# Side-chain swaps in a nanobody against an N-acetyltransferase domain-containing protein

The target was an N-acetyltransferase domain-containing protein: MSIEYKINHPITADQFISLLADSTLGERRPIQDRDCMMGMISNSNLTVSAWDSEKLVGISRCMTDFHYACYLSDLAVSEKYQKLGIGKRLQILTQDQLGPRCKLILIAAPAANSYYEQIGFSNNPRCWVLERDASIHS

The starting nanobody, numbered sequentially like the target, was: EVQLQASGGGLVQPGGSLRLSCAASGITVSFYLMSWYRQAPGKQREVVATITIAGNTFYQDSVEGRFTISRDMAKNTVYLQMNSLKPEDTAVYFCNARLSRNEPLQYWGQGTQVTVSS

Predicted structure:
């Protein structure tokens, strides 16, 4: 089995939805909202994708300026392909596209916190989230 | 067999320009991190410019604004346009290809000498 990695290779919304549905991340993304899923894939400017022949089996989907900040919004690997190092490889290749001052930033699923620490991420308790239906006060 | 053929070096006066070329065979340049390195006498080889697989470019501070890395997919060639050359740019220049910064496998071109003197 040979996994091929591609940088900014075109990915259809159907491929993206199917991958998320086959991974643990699908429960944490609005995969039933096709317009949202299309917007996510079409408006991200850095993707690293993993392929088993024609099948999309992993993705790192980012929004970045390449120079200072890179937000890794989706890191997903198909369940059947987990524990093969694909998730780590996707992140290494993502970082390879970024400049020397560019941070790779993510919000981990609760169960994944120890994983990111083990592979070299620093915990940062200064993350603040405003939900879309919340108001900025005063 | 992978080959990187670097050319375009020469003798130039301060303020002058040169364009280096790195013609590749055995790889496709858009699938690799492509870099130019330079080595001045008595100094360590250092990265000067990189074009990533995604197409973004990064430069050493001392050359930013003067040097431009680019690639031509049709010719499978990477360029380094060097403008406003200074004596401190004098070095042997090498092109390099690698899939990832974390991989030991890399390909190097032959060096091409750039000399900037009055």
């Amino acid at each position: 089995m040979s996994i091929e990695y591609k940088i900014n290779h075109p990915i259809t919304a159907d491929q993206f939805i199917s991958l998320l549905a086959d991974s643990t991340l699908g429960e944490r993304r609005p995969i039933q909202d096709r317009d949202c899923m299309m917007g996510m894939i079409s408006n991200s400017n850095l993707t690293v994708s993993a392929w088993d022949s024609e099948k999309l089996v992993g993705i790192s989907r980012c929004m970045t300026d390449f120079h200072y900040a890179c937000y890794l919004s989706d890191l997903a690997v198909s369940e059947k392909y987990q524990k093969l190092g694909i998730g780590k490889r996707l992140q290494i290749l993502t970082q390879d596209q970024l400049g020397p001052r560019c941070k790779l930033i993510l919000i981990a699923a609760p169960a994944a916190n120890s994983y990111y620490e083990q592979i070299g991420f620093s915990n940062n308790p200064r993350c603040w989230v405003l939900e879309r239906d919340a108001s900025i006060h005063s | 067999e992978v080959q990187l053929q670097a050319s375009g070096g020469g003798l130039v006066q301060p303020g002058g320009s040169l364009r280096l070329s790195c013609a590749a065979s055995g790889i496709t340049v858009s699938f690799y991190l492509m870099s130019w390195y330079r080595q001045a006498p008595g100094k360590q080889r250092e990265v000067v410019a990189t074009i990533t697989i995604a197409g973004n470019t990064f430069y050493q501070d001392s050359v930013e604004g003067r040097f431009t890395i680019s690639r031509d997919m049709a010719k499978n060639t990477v360029y380094l346009q060097m403008n406003s050359l200074k004596p401190e740019d004098t070095a042997v220049y090498f092109c390099n290809a690698r899939l990832s910064r974390n991989e030991p496998l890399q390909y190097w071109g032959q060096g091409t000498q750039v000399t900037v003197s009055s």

All structures and binding effects here were predicted by computer, and none was measured.

## E103D

The binder was modified through E103D, and its predicted affinity fell relative to the parent, the best design so far. E103, in CDR3, had formed a salt bridge with R89 on a target helix. Aspartate keeps the charge but is one carbon shorter. The variant could not be placed reliably on the target, so the cause was unclear, and the starting design remained the parent.

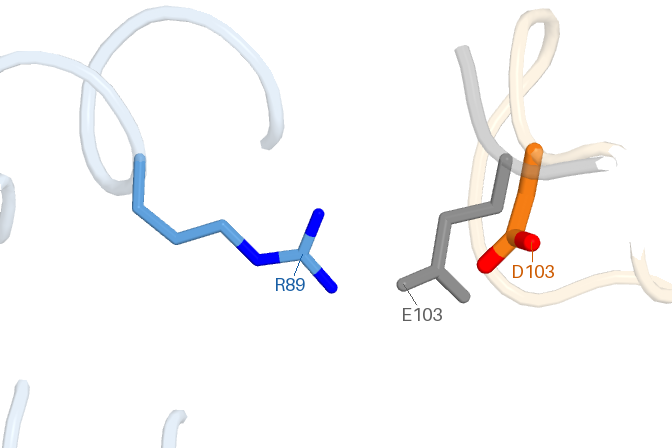
E103D beside target R89, with the old side chain gray, the new one orange and target residues blue. Dashes in these pictures mark polar contacts in a single prediction; the text goes by what most predictions agree on, which may be fewer bonds.

## F58L+S100A+N102S

Modelling F58L+S100A+N102S suggested poorer binding. In the parent, F58 of CDR2 had rested against the target's loop residues F66, H67, L98 and G99. In CDR3, S100 had hydrogen-bonded to target D96, and N102 had leaned on target I92. The swaps removed an aromatic ring, a hydroxyl and an amide together. No trustworthy complex emerged, and no single swap could be blamed.

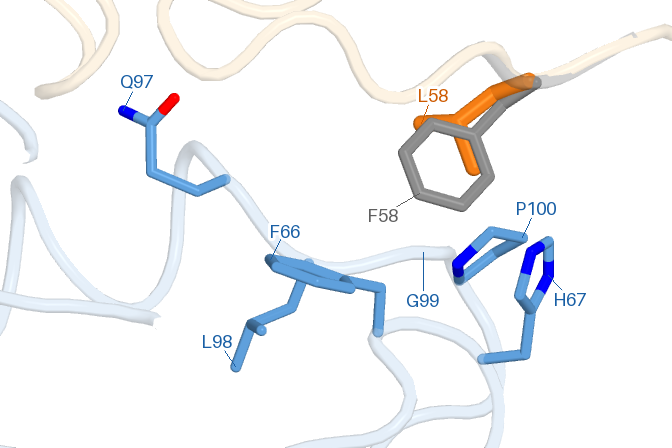
F58L, overlaid on the parent's pose, near target F66, H67, L98 and G99.

## N56I+F58L+L99F

With N56I+F58L+L99F, predicted affinity was compromised. The binder's N56 had contacted target F66, as had F58, while its L99 had only grazed target L93 and D96. The binding geometry became uncertain. Both setbacks involving F58L hinted that the ring mattered, although other swaps accompanied it each time.

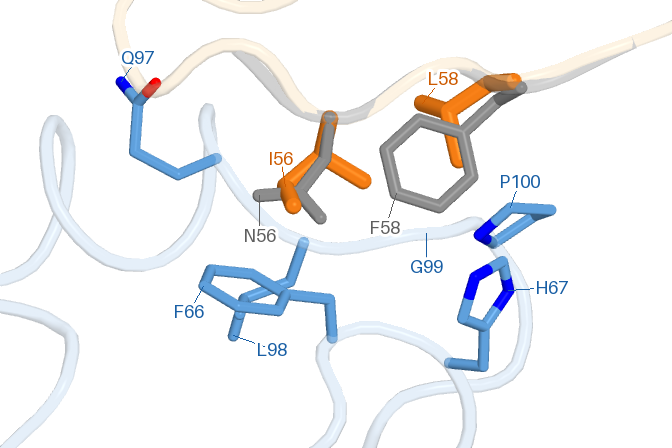
F58L and N56I, overlaid on the parent's pose, near target F66 and H67.

## F58V

As a result of F58V, predicted affinity was lost relative to the parent, and the model settled on no clear arrangement. This swap isolated binder position 58. Valine is hydrophobic but small and branched, and probably could not span the target loops as the flat phenyl ring had.

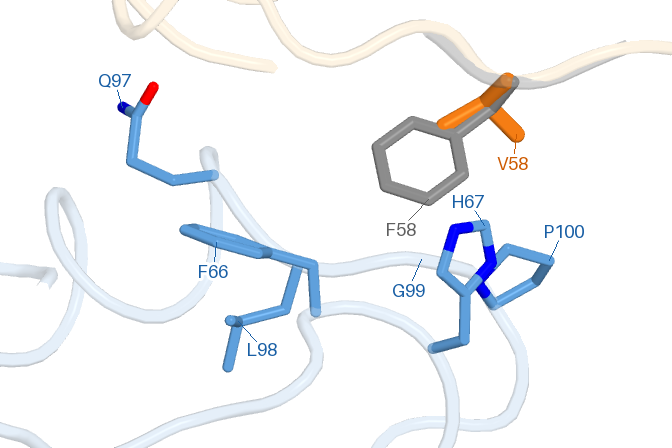
F58V, overlaid on the parent's pose, facing target F66, H67, L98 and G99.

## N56W+F58Y+S100D

When the binder took on N56W+F58Y+S100D, its computed affinity dropped and its placement became doubtful. Tyrosine kept a ring at position 58 but added a hydroxyl, tryptophan added bulk where N56 had met target F66, and aspartate replaced the serine bonded to target D96. Crowding or charge repulsion could each have contributed. The starting design was still the parent.

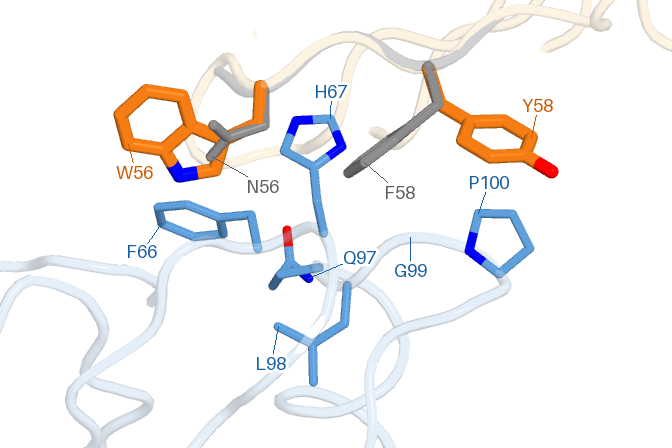
F58Y and N56W, overlaid on the parent's pose, near target F66, H67 and L98.

## T52P+N56V+R101F

Modelling T52P+N56V+R101F pointed to better binding, and this variant became the parent. In CDR2, P52 lay against target Q97 as threonine had, V56 reached target H67 as well as F66, and the unchanged F58 picked up target P100.

In CDR3, R101 had made a salt bridge with target D96 and a hydrogen bond to its backbone. F101 gave up both, yet still packed against D96 and hydrogen-bonded to it through the binder's main chain. The salt bridge was evidently dispensable here. Broader nonpolar contact may have compensated, though the credit belonged to the swaps as a group.

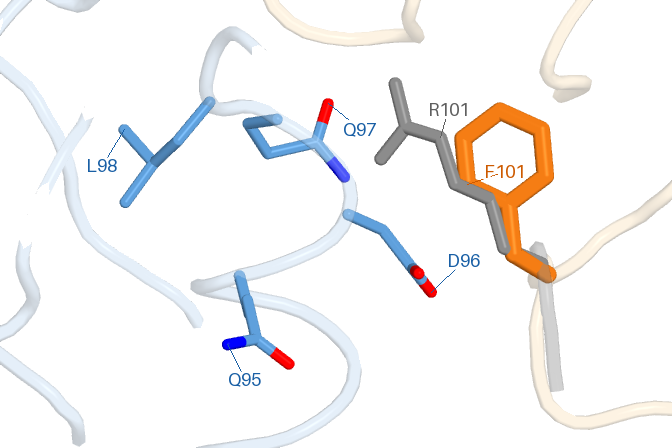
R101F beside target Q95, D96, Q97 and L98.

## L33F+L99P+F101L

Under L33F+L99P+F101L, predicted affinity was severely compromised, with no dependable model of the complex. The binder's L33, in CDR1, and F101 had both pressed against target D96. One grew and the other lost its ring, while proline at binder position 99 may have bent CDR3 out of shape. These effects could not be separated.

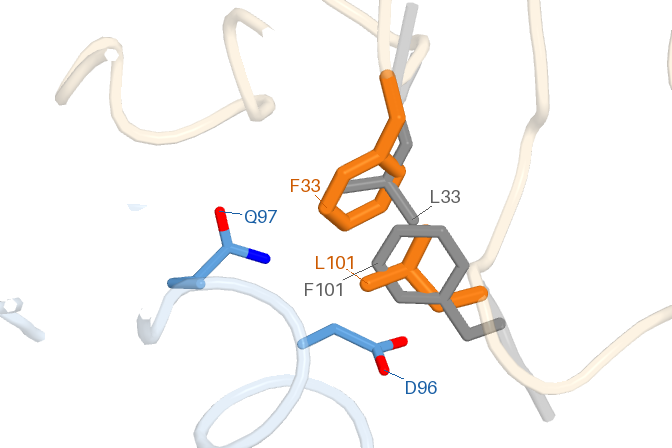
L33F and F101L near target D96 and Q97.

## L33Y

L33Y cost the binder a great deal of predicted affinity, and its position on the target was left unresolved. Leucine had fitted against target D96. Since tyrosine alone did this, and phenylalanine had appeared in the previous setback, the space beside the helix was probably too tight for a ring.

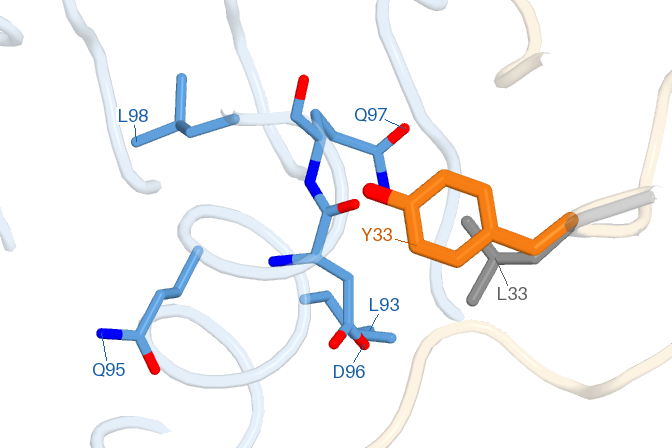
L33Y, overlaid on the parent's pose, near target L93, D96 and Q97.

## S100H

The binder was altered through S100H, and its expected affinity fell sharply. S100 had offered a compact hydroxyl to target D96. Histidine can also donate a hydrogen bond, but its ring likely needed more room and a different angle. No convincing complex was available to check this.

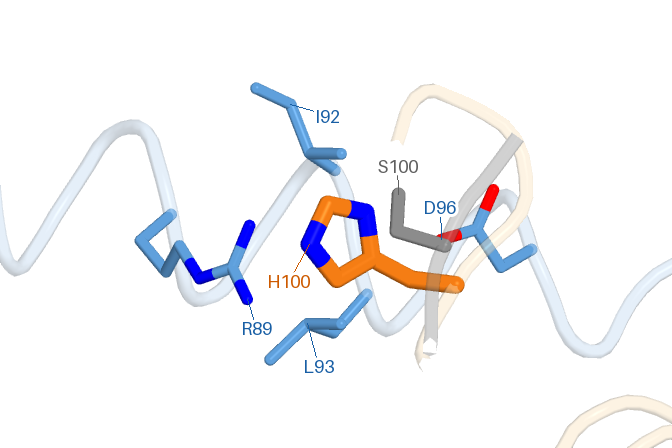
S100H, overlaid on the parent's pose, near target I92, L93 and D96.

## S100D

Modelling S100D indicated much poorer binding, again without a reliable orientation. Aspartate is normally unable to donate the hydrogen bond that serine had made, and it would bring a negative charge next to target D96. Together with the histidine result, this suggested that binder position 100 needed a small, neutral donor.

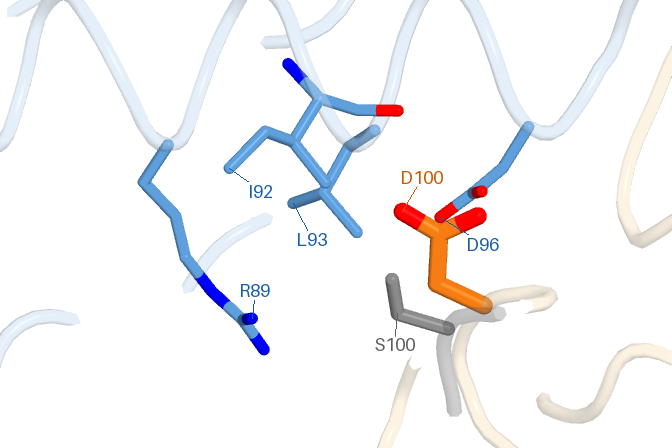
S100D, overlaid on the parent's pose, near target R89, L93 and D96.

## V56W+T57Q+S100H

For V56W+T57Q+S100H, computed affinity was heavily compromised and the docking was uncertain. The binder's V56 had nestled against target F66 and H67, and T57 had only brushed H67. S100H had already caused a large drop alone, so little could be learned about the larger CDR2 side chains. The parent remained the T52P+N56V+R101F design.

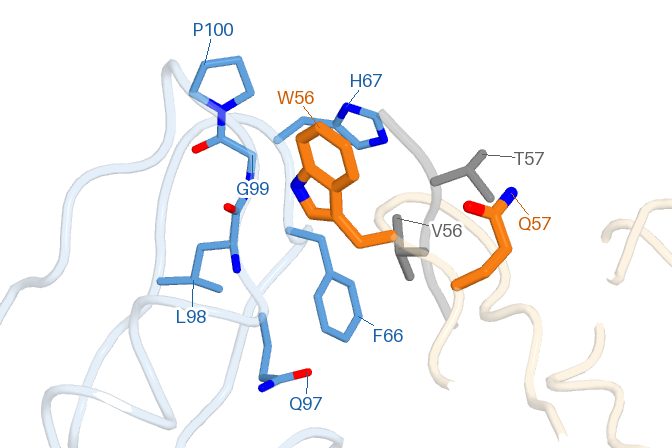
V56W and T57Q near target F66 and H67.

## T57A

As a result of T57A, predicted affinity was gained, and the swap was carried forward. Alanine, like threonine, hardly met target H67. The differences lay elsewhere: the binder's D61 formed a salt bridge with the target's R101, while F58 lost contact with H67. Trimming the side chain may have let the binder settle differently, but the contacts at position 57 did not explain the gain.

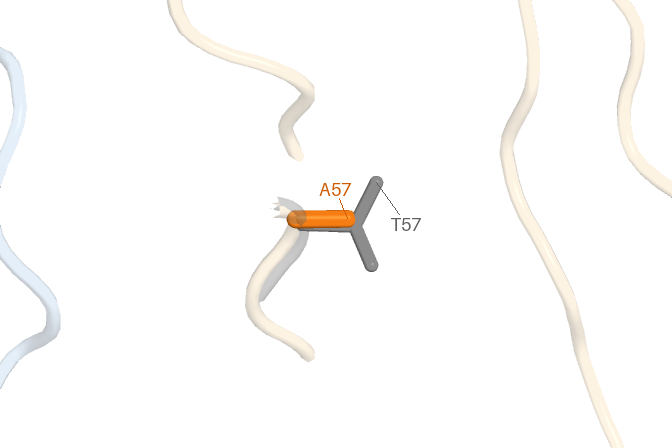
T57A, with no target residue close enough to be drawn.

## L33I+N102A+E103D

With L33I+N102A+E103D, the binder's predicted affinity rose, making this the new parent. I33 kept leucine's contact with target D96 at the same side-chain size. A102 only skimmed target I92 and D96, whereas asparagine had packed against I92. Elsewhere, F58 lay against target F66 and regained H67, and the binder's D61 lost its salt bridge.

D103 held the salt bridge to target R89, although E103D alone had lowered predicted affinity in the starting design. Aspartate could therefore reach R89, and its effect seemed to depend on the surrounding sequence. Which swap drove the gain remained unknown.

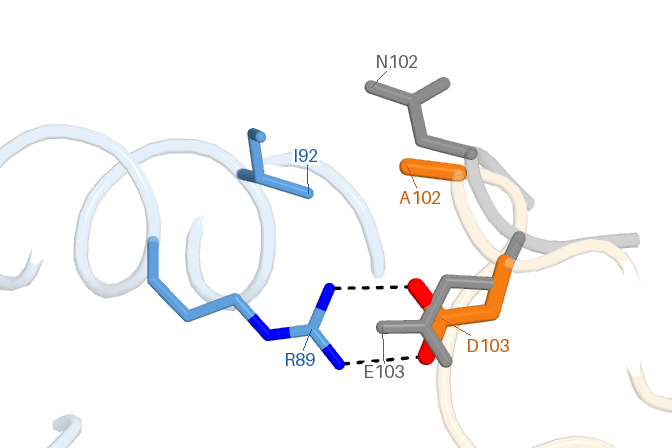
N102A and E103D beside target R89 and I92.

## F101W

Modelling F101W suggested essentially unchanged binding, so the parent kept F101. Tryptophan preserved both the main-chain hydrogen bond and the packing against target D96. The larger ring system was accommodated but found no new partner, which may be why it added nothing.

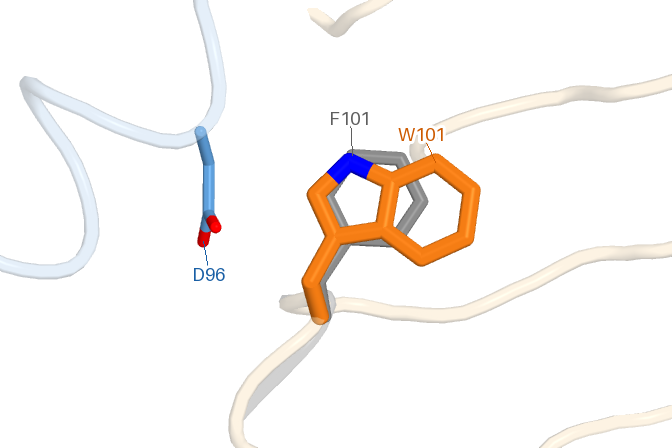
F101W beside target D96.

## F101I

With F101I, predicted affinity was compromised, and the parent stood. Isoleucine retained the main-chain hydrogen bond to target D96 but no longer packed against it. Arginine, phenylalanine and tryptophan had all made that contact, and each ends in a broad, flat group. Reach and shape therefore seemed to matter more than hydrophobicity alone.

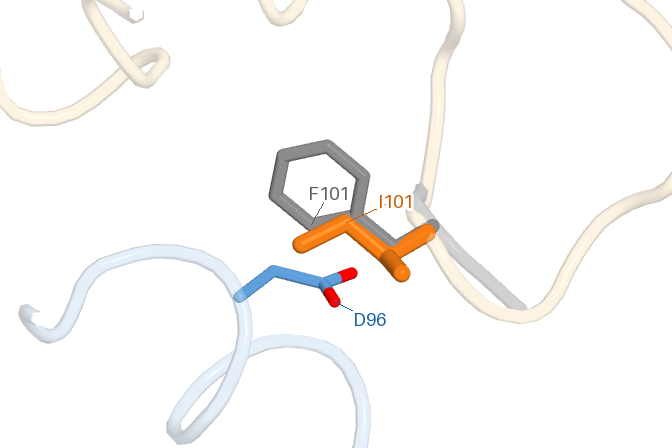
F101I beside target D96.

## A54D+A57S+A102V

As a result of A54D+A57S+A102V, much predicted affinity was lost, and no credible complex was found. The binder's A54 had sat against target Q97 and hydrogen-bonded to it through the backbone, whereas A57 and A102 had made only glancing contacts. Forcing a charge into the close fit at position 54 was a plausible cause, but that swap was not tested alone.

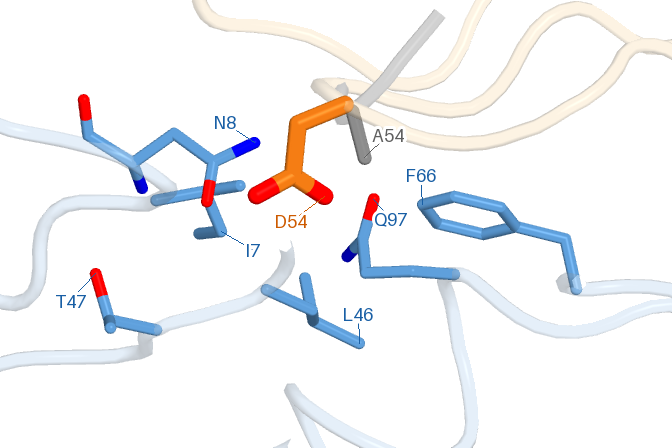
A54D, overlaid on the parent's pose, near target I7, L46, F66 and Q97.

## What the target wanted from a binder

The best design carried L33I+T52P+N56V+T57A+R101F+N102A+E103D. It had a confidently modelled interface and was predicted to bind far better than the starting nanobody.

Its sequence was: EVQLQASGGGLVQPGGSLRLSCAASGITVSFYIMSWYRQAPGKQREVVATIPIAGVAFYQDSVEGRFTISRDMAKNTVYLQMNSLKPEDTAVYFCNARLSFADPLQYWGQGTQVTVSS

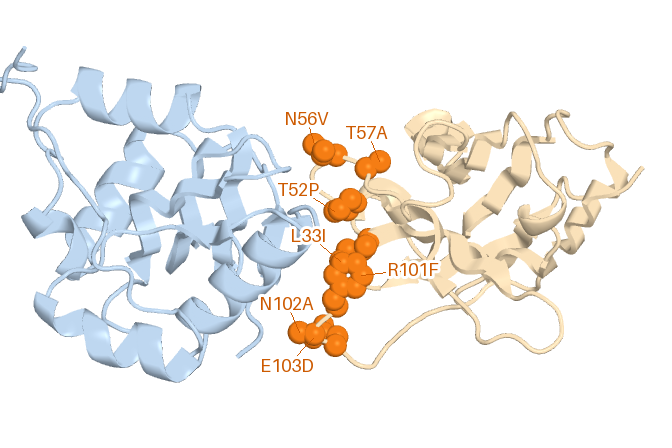
The whole final complex, with the target pale blue, the binder pale orange and side chains that differ from the start as orange spheres.

The predictions favored a close fit around D96 and Q97 on the target helix. Against D96, the binder did best with leucine or isoleucine at position 33, serine as a hydrogen-bond donor at 100, and phenylalanine or tryptophan at 101. Target Q97 was held by the binder's P52 and by backbone hydrogen bonds from I53 and A54, with I53 also resting on target I7.

On the neighboring target loops, the models favored phenylalanine at binder position 58, covering F66, H67, L98, G99 and P100, with a compact valine at 56 beside F66. An acidic residue at binder position 103 paired with target R89, the better length apparently depending on context. Alanine at 57 helped, and alanine at 102 was compatible with the best design.

The swaps most clearly disfavored by the predictions were tyrosine at binder position 33, valine at 58, histidine or aspartate at 100, and isoleucine at 101. Aspartate at 54, tryptophan at 56 and proline at 99 also warranted caution, though they were seen only alongside other swaps.